# Side-chain requirements of a minibinder against a DUF2190 domain-containing protein

The binder covers a largely hydrophobic surface of a DUF2190 domain-containing protein, formed by strands and the neighbouring loops and helical segments. All structures and binding effects described here are computational predictions, with no experimental measurement behind them.

Target sequence: MAITKITPVKMADVNEISAAVAFTAATAAADGFSIPMQEQDAKTVLLFQNTDTAAAHSAVVKKGNGIQGVVDLATGDIAASAIVAMTLDSGAFKNVTGENKGCAVVVPDDVKLKAAVVVLP

Starting binder, 68 residues: SVEEKVDIPLEFFRYVTGSEEKKQKIRRMVYESSMEELKEYIRSLNLSEEMKGISIAMLNLIRKIMNQ

Binder helix 4 lays I54, A57, M58 and L61 across the target's strands, while helix 1 reaches the adjoining surface through I8, F12 and Y15. Each candidate is made from, and compared with, the best design so far, called the reference.

1. I54Y+L61T is predicted to be strongly deleterious. In the reference, binder I54 rests against target V21, F23, L47 and I83, and binder L61 against target V45 and A85. The candidate cannot be placed reliably. Tyrosine may crowd the first patch, while the smaller, polar threonine may cover the second poorly.

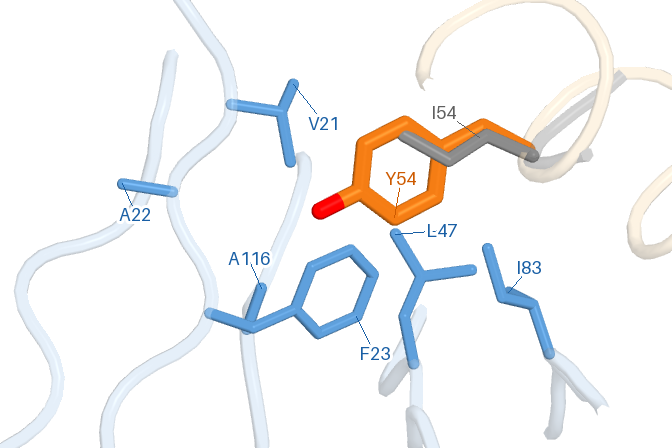
I54Y overlaid on the reference pose near target V21, F23, L47 and I83, with the old side chain gray, the new orange and target residues blue. These views use one predicted model apiece and draw its polar contacts as dashes; the text goes by what most predictions agree on, which may be fewer bonds.

2. With Y15N+M58F the modelled interface improves, and this candidate becomes the reference. Binder Y15 lay against target M11, A12, D13 and P121; asparagine retains M11 and hydrogen-bonds to the A12 backbone. Phenylalanine at 58 keeps target V45 and reaches L120, which binder F12 relinquishes. The new bond, the broader aromatic surface or both could explain the gain.

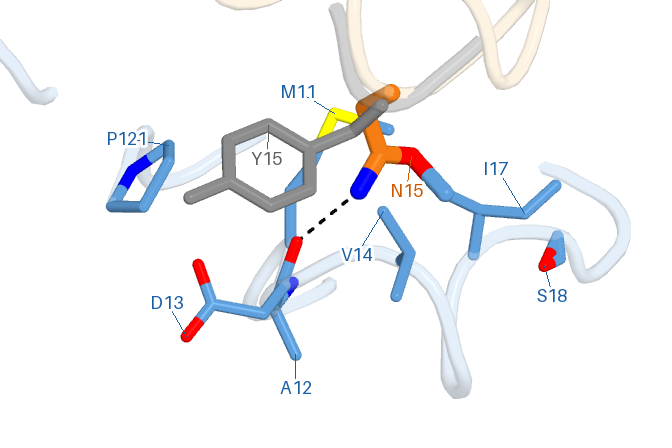
Y15N beside target M11, A12, D13 and P121.

3. The modelled interface deteriorates sharply with I8V+R14Y. On helix 1, I8 had met target A42 and K43, and binder R14 had met target V14, but no dependable arrangement now emerges. Valine may be too short, or tyrosine too rigid to replace a flexible arginine.

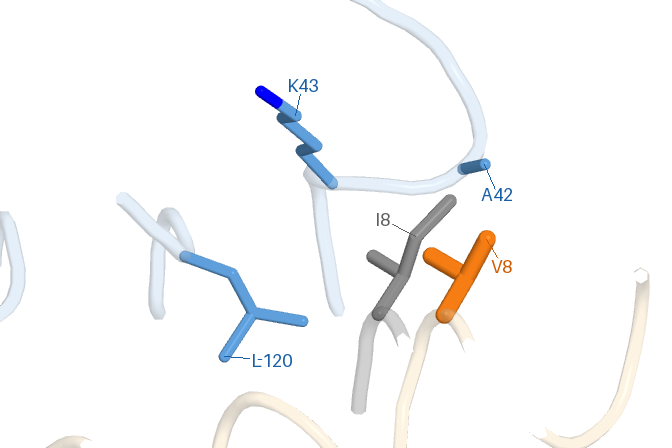
I8V with target A42, K43 and L120.

4. E50W+G53Y carries a large predicted penalty. Both original helix 4 residues only graze the target, glutamate at V21, F23, Q49 and I83, and glycine at I83. The candidate's placement is uncertain, so crowding by the aromatic rings is only a possible explanation.

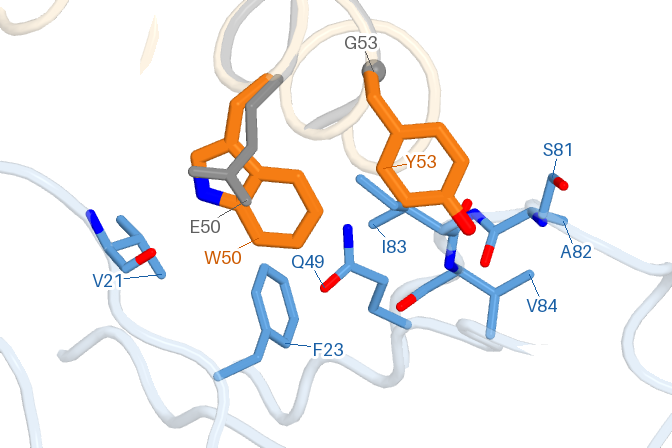
E50W+G53Y on the reference pose, near target F23, Q49 and I83.

5. D7E+G53Q is predicted to be beneficial, and both changes are kept. Where glycine offered little, glutamine lies against target I83 and hydrogen-bonds to the S81 backbone, although binder N15 loses its bond to target A12. Position 7 has no persistent contact before or after, making G53Q the likelier, though unproven, contributor.

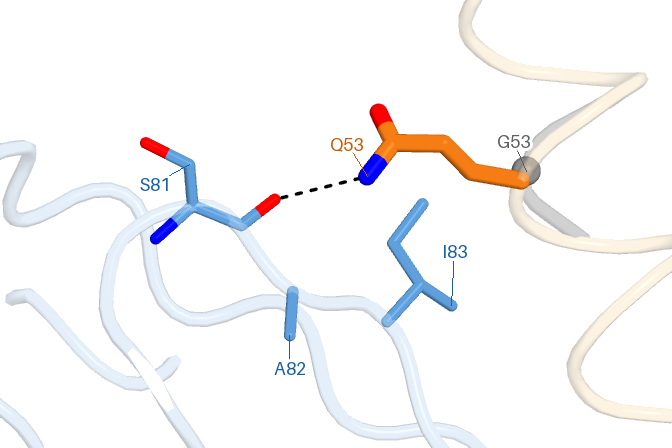
G53Q alongside target S81, A82 and I83.

6. Q53R+F58L makes the modelled interface far worse and leaves the binding mode unresolved. Arginine may not reproduce the glutamine's bond to target S81. Leucine offers less surface than binder F58, which in the reference spans target V45, L47 and L120.

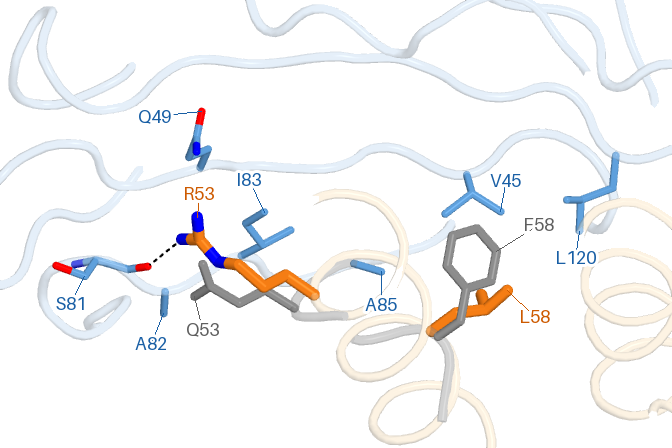
Q53R+F58L among target V45, S81, I83 and L120.

7. For P9F+V16Y the prediction is strongly deleterious. Binder P9 had brushed target L120, and binder V16 had rested on target I17. No reliable complex is obtained, and these modest contacts do not explain so large a loss.

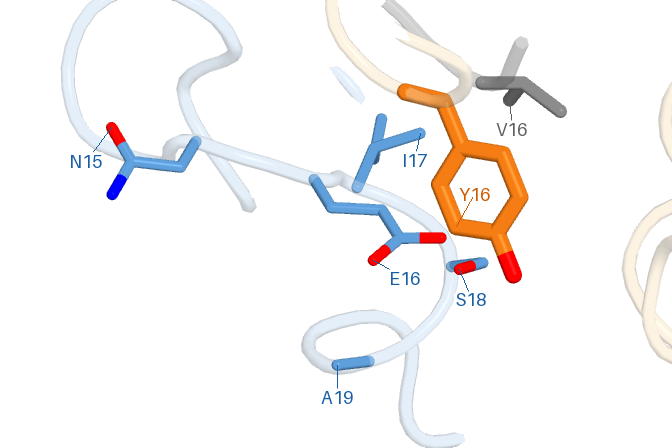
V16Y superimposed on the reference pose, near target E16, I17 and S18.

8. Q53M+F58A causes a steep deterioration of the modelled interface, with no trustworthy placement. Methionine lacks the amide suited to bonding with the target S81 backbone, and alanine removes the ring covering target V45, L47 and L120. Either loss could be responsible.

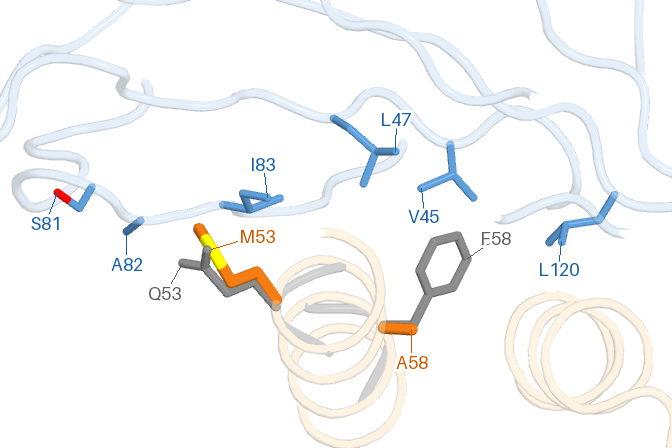
Q53M+F58A on the reference pose, with target V45, L47, S81 and L120.

9. E50T+I54W is predicted to be highly deleterious, and its contacts cannot be assigned. In the reference, binder E50 now lies on target F23 and hydrogen-bonds to Q49, which threonine may not reach. Tryptophan at 54, like tyrosine earlier, may overfill the hydrophobic site that isoleucine occupies.

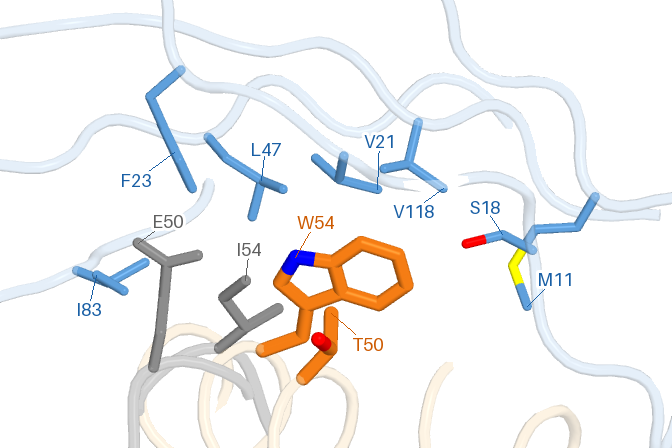
E50T+I54W near target V21, F23, L47 and I83.

10. Under N15L+V16M the modelled interface deteriorates greatly. Binder N15 had contacted target M11 and I17, the latter shared with binder V16. The new geometry is uncertain, but leucine cannot hydrogen-bond to the nearby target backbone, and the longer methionine may fit poorly.

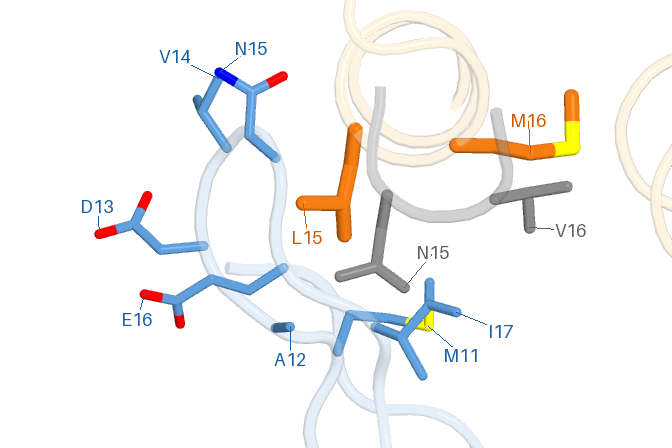
N15L+V16M beside target M11, A12 and I17.

11. P9K+N15K improves the modelled interface and gives the new reference. Binder K9 rests on target L120, which proline only skimmed, and hydrogen-bonds to the A42 backbone. Binder K15 keeps target M11, exchanges I17 for P121, and bonds to the M11 and V14 backbone. Lysine plausibly suits both sites because its long hydrocarbon stem packs while its amine reaches carbonyl oxygens. Elsewhere, binder F12 regains target L120, binder L61 gains target M86, and binder E50 leaves target F23.

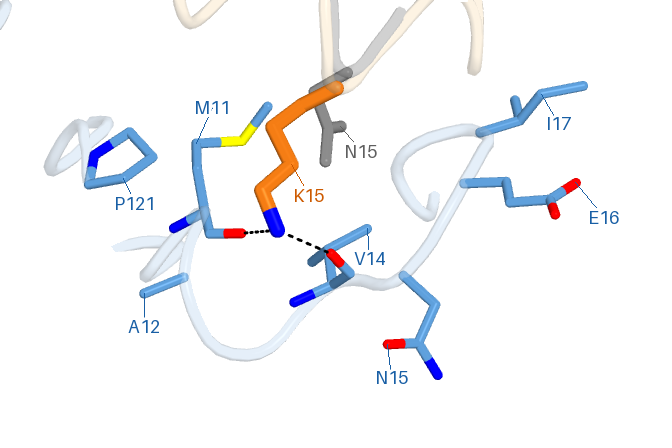
N15K with target M11, V14 and P121.

12. V16Y+F58L is strongly deleterious in the prediction. Tyrosine engages target I17 more fully than valine did, but leucine at 58 retains only target V45, losing L47 and L120. Binder L61 also parts from target V45. Thinner packing over the strands is the likely cause, although neither change is tested alone.

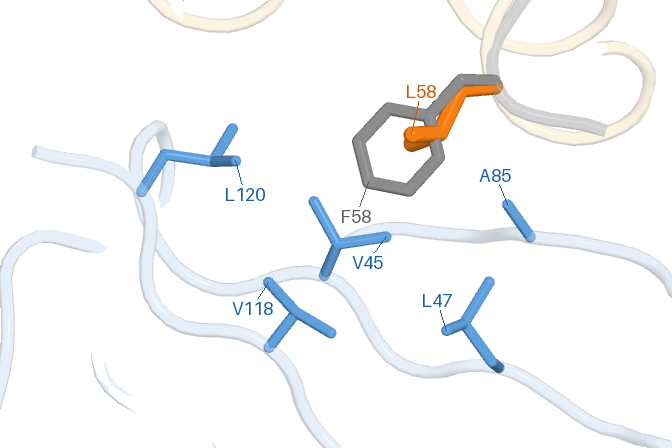
F58L amid target V45, L47 and L120.

13. A large deterioration of the modelled interface follows I8M+E11Q. Binder I8 had touched target A42, K43 and L120, and binder E11 had touched target P121. With the new position undetermined, the loss of either isoleucine's branched shape or glutamate's charge remains a possible cause.

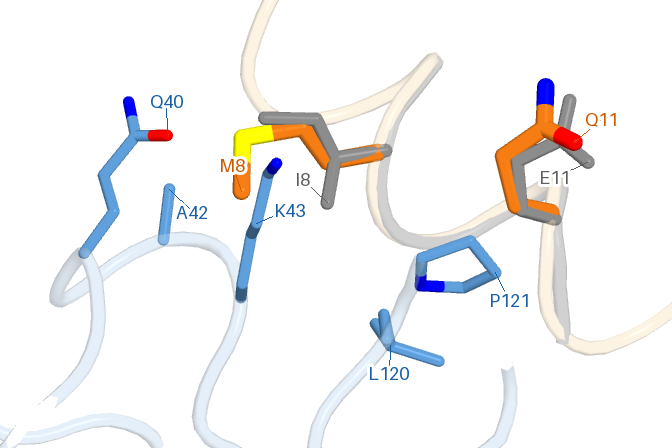
I8M+E11Q on the reference pose, near target A42, K43, L120 and P121.

14. K5S+I8Q is predicted to be severely deleterious and yields no credible binding mode. Binder K5 had only glancing contact with target A42, so suspicion falls on the polar glutamine at 8. Valine, methionine and glutamine all accompany losses there, suggesting a close fit for isoleucine.

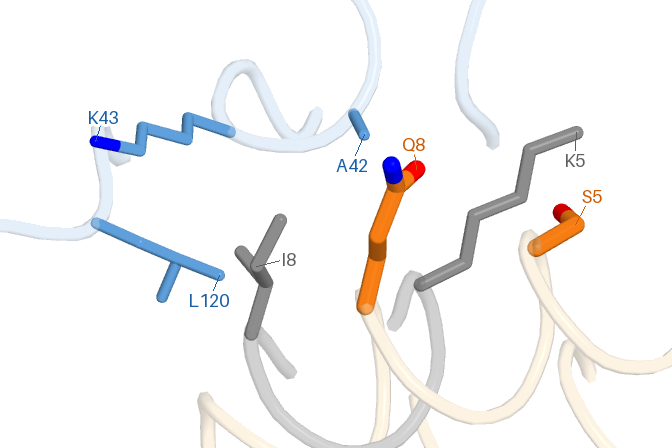
K5S+I8Q beside target A42, K43 and L120.

15. With K5L+A57G the modelled interface is much poorer, and the binder's location is unclear. Binder A57 had sat against target I83 and V84. Glycine removes that methyl group and tends to destabilize helices, which may matter more than the peripheral change at 5.

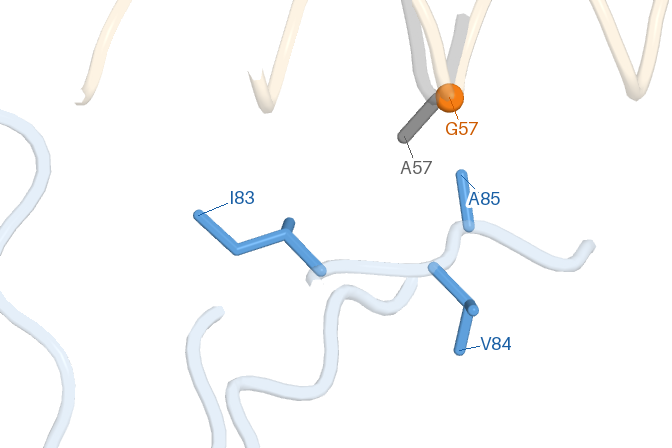
A57G overlaid on the reference pose, with target I83, V84 and A85.

16. The predicted effect of E11D+L61F is strongly deleterious, without a well-defined complex. The shorter aspartate may fall away from target P121, while phenylalanine may be too bulky where leucine meets target V45, A85 and M86.

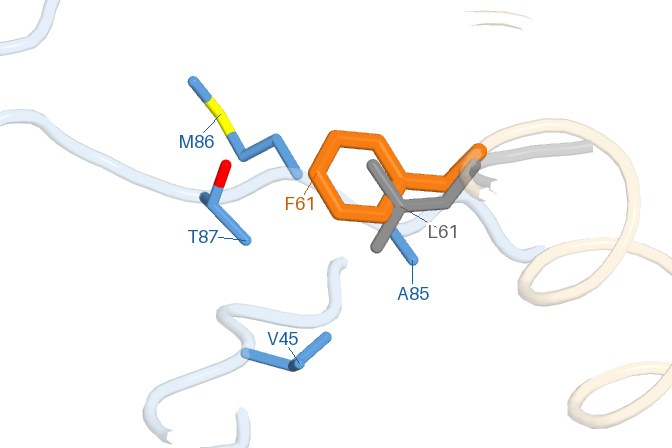
L61F on the reference pose, near target V45, A85 and M86.

17. K9L+L61E severely degrades the modelled interface, leaving the new contacts unknown. Leucine cannot make lysine's side-chain bond to the target A42 backbone. Glutamate at 61 would press a charge against nonpolar target V45 and A85, probably at a high cost in desolvation.

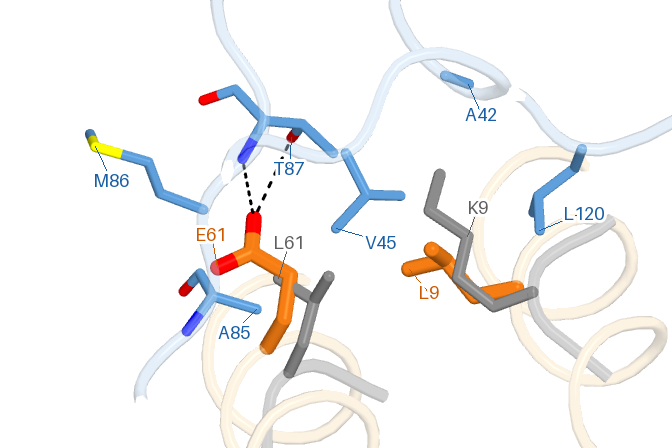
K9L+L61E with target A42, V45, A85 and L120.

18. K15F+F58W is predicted to be highly deleterious, and no convincing orientation is found. Phenylalanine lacks the amine for bonding to the backbone of target M11 and V14. Tryptophan may also exceed the space over target V45, L47 and L120.

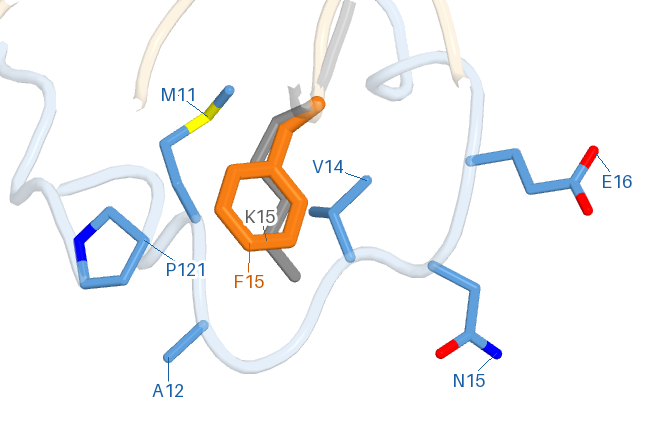
K15F superimposed on the reference pose, near target M11, V14 and P121.

The best design is candidate 11, which carries D7E+P9K+Y15K+G53Q+M58F relative to the start. Its interface is confidently modelled and is predicted to be far better than the original.

Final binder: SVEEKVEIKLEFFRKVTGSEEKKQKIRRMVYESSMEELKEYIRSLNLSEEMKQISIAFLNLIRKIMNQ

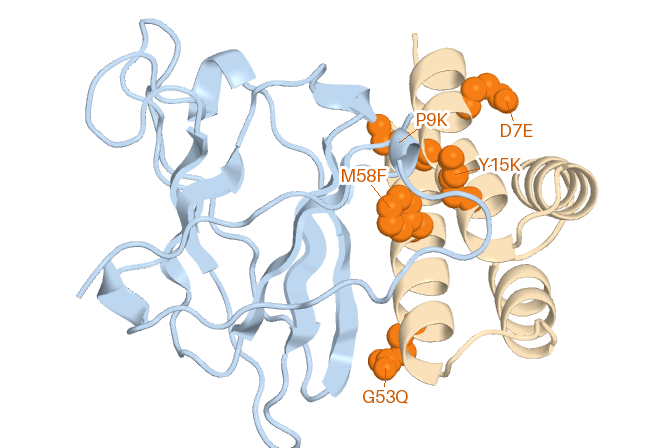
The final complex, with the target pale blue, the binder pale orange and side chains that differ from the start as orange spheres.

The predictions favor a closely fitted hydrophobic face on binder helix 4: isoleucine at 54 against target V21, F23, L47 and I83; alanine at 57 against I83 and V84; phenylalanine at 58 across V45, L47 and L120; and leucine at 61 against V45, A85 and M86. On helix 1, binder I8 and F12 share target L120, while binder E11 meets target P121.

Around this core, they favor long polar side chains that can hydrogen-bond, mostly to the target's backbone. Lysine at 9 reaches target A42, lysine at 15 reaches M11 and V14, and glutamine at 53 reaches S81, each while also packing. Glutamate at 50 adds a bond to target Q49.

The predictions disfavor large aromatics at 54, smaller residues or tryptophan at 58, polar or aromatic residues at 61, glycine at 57, replacement of I8, and removal of the backbone-bonding side chains. Because every change is made as part of a pair, these preferences are inferences, firmest where several candidates agree.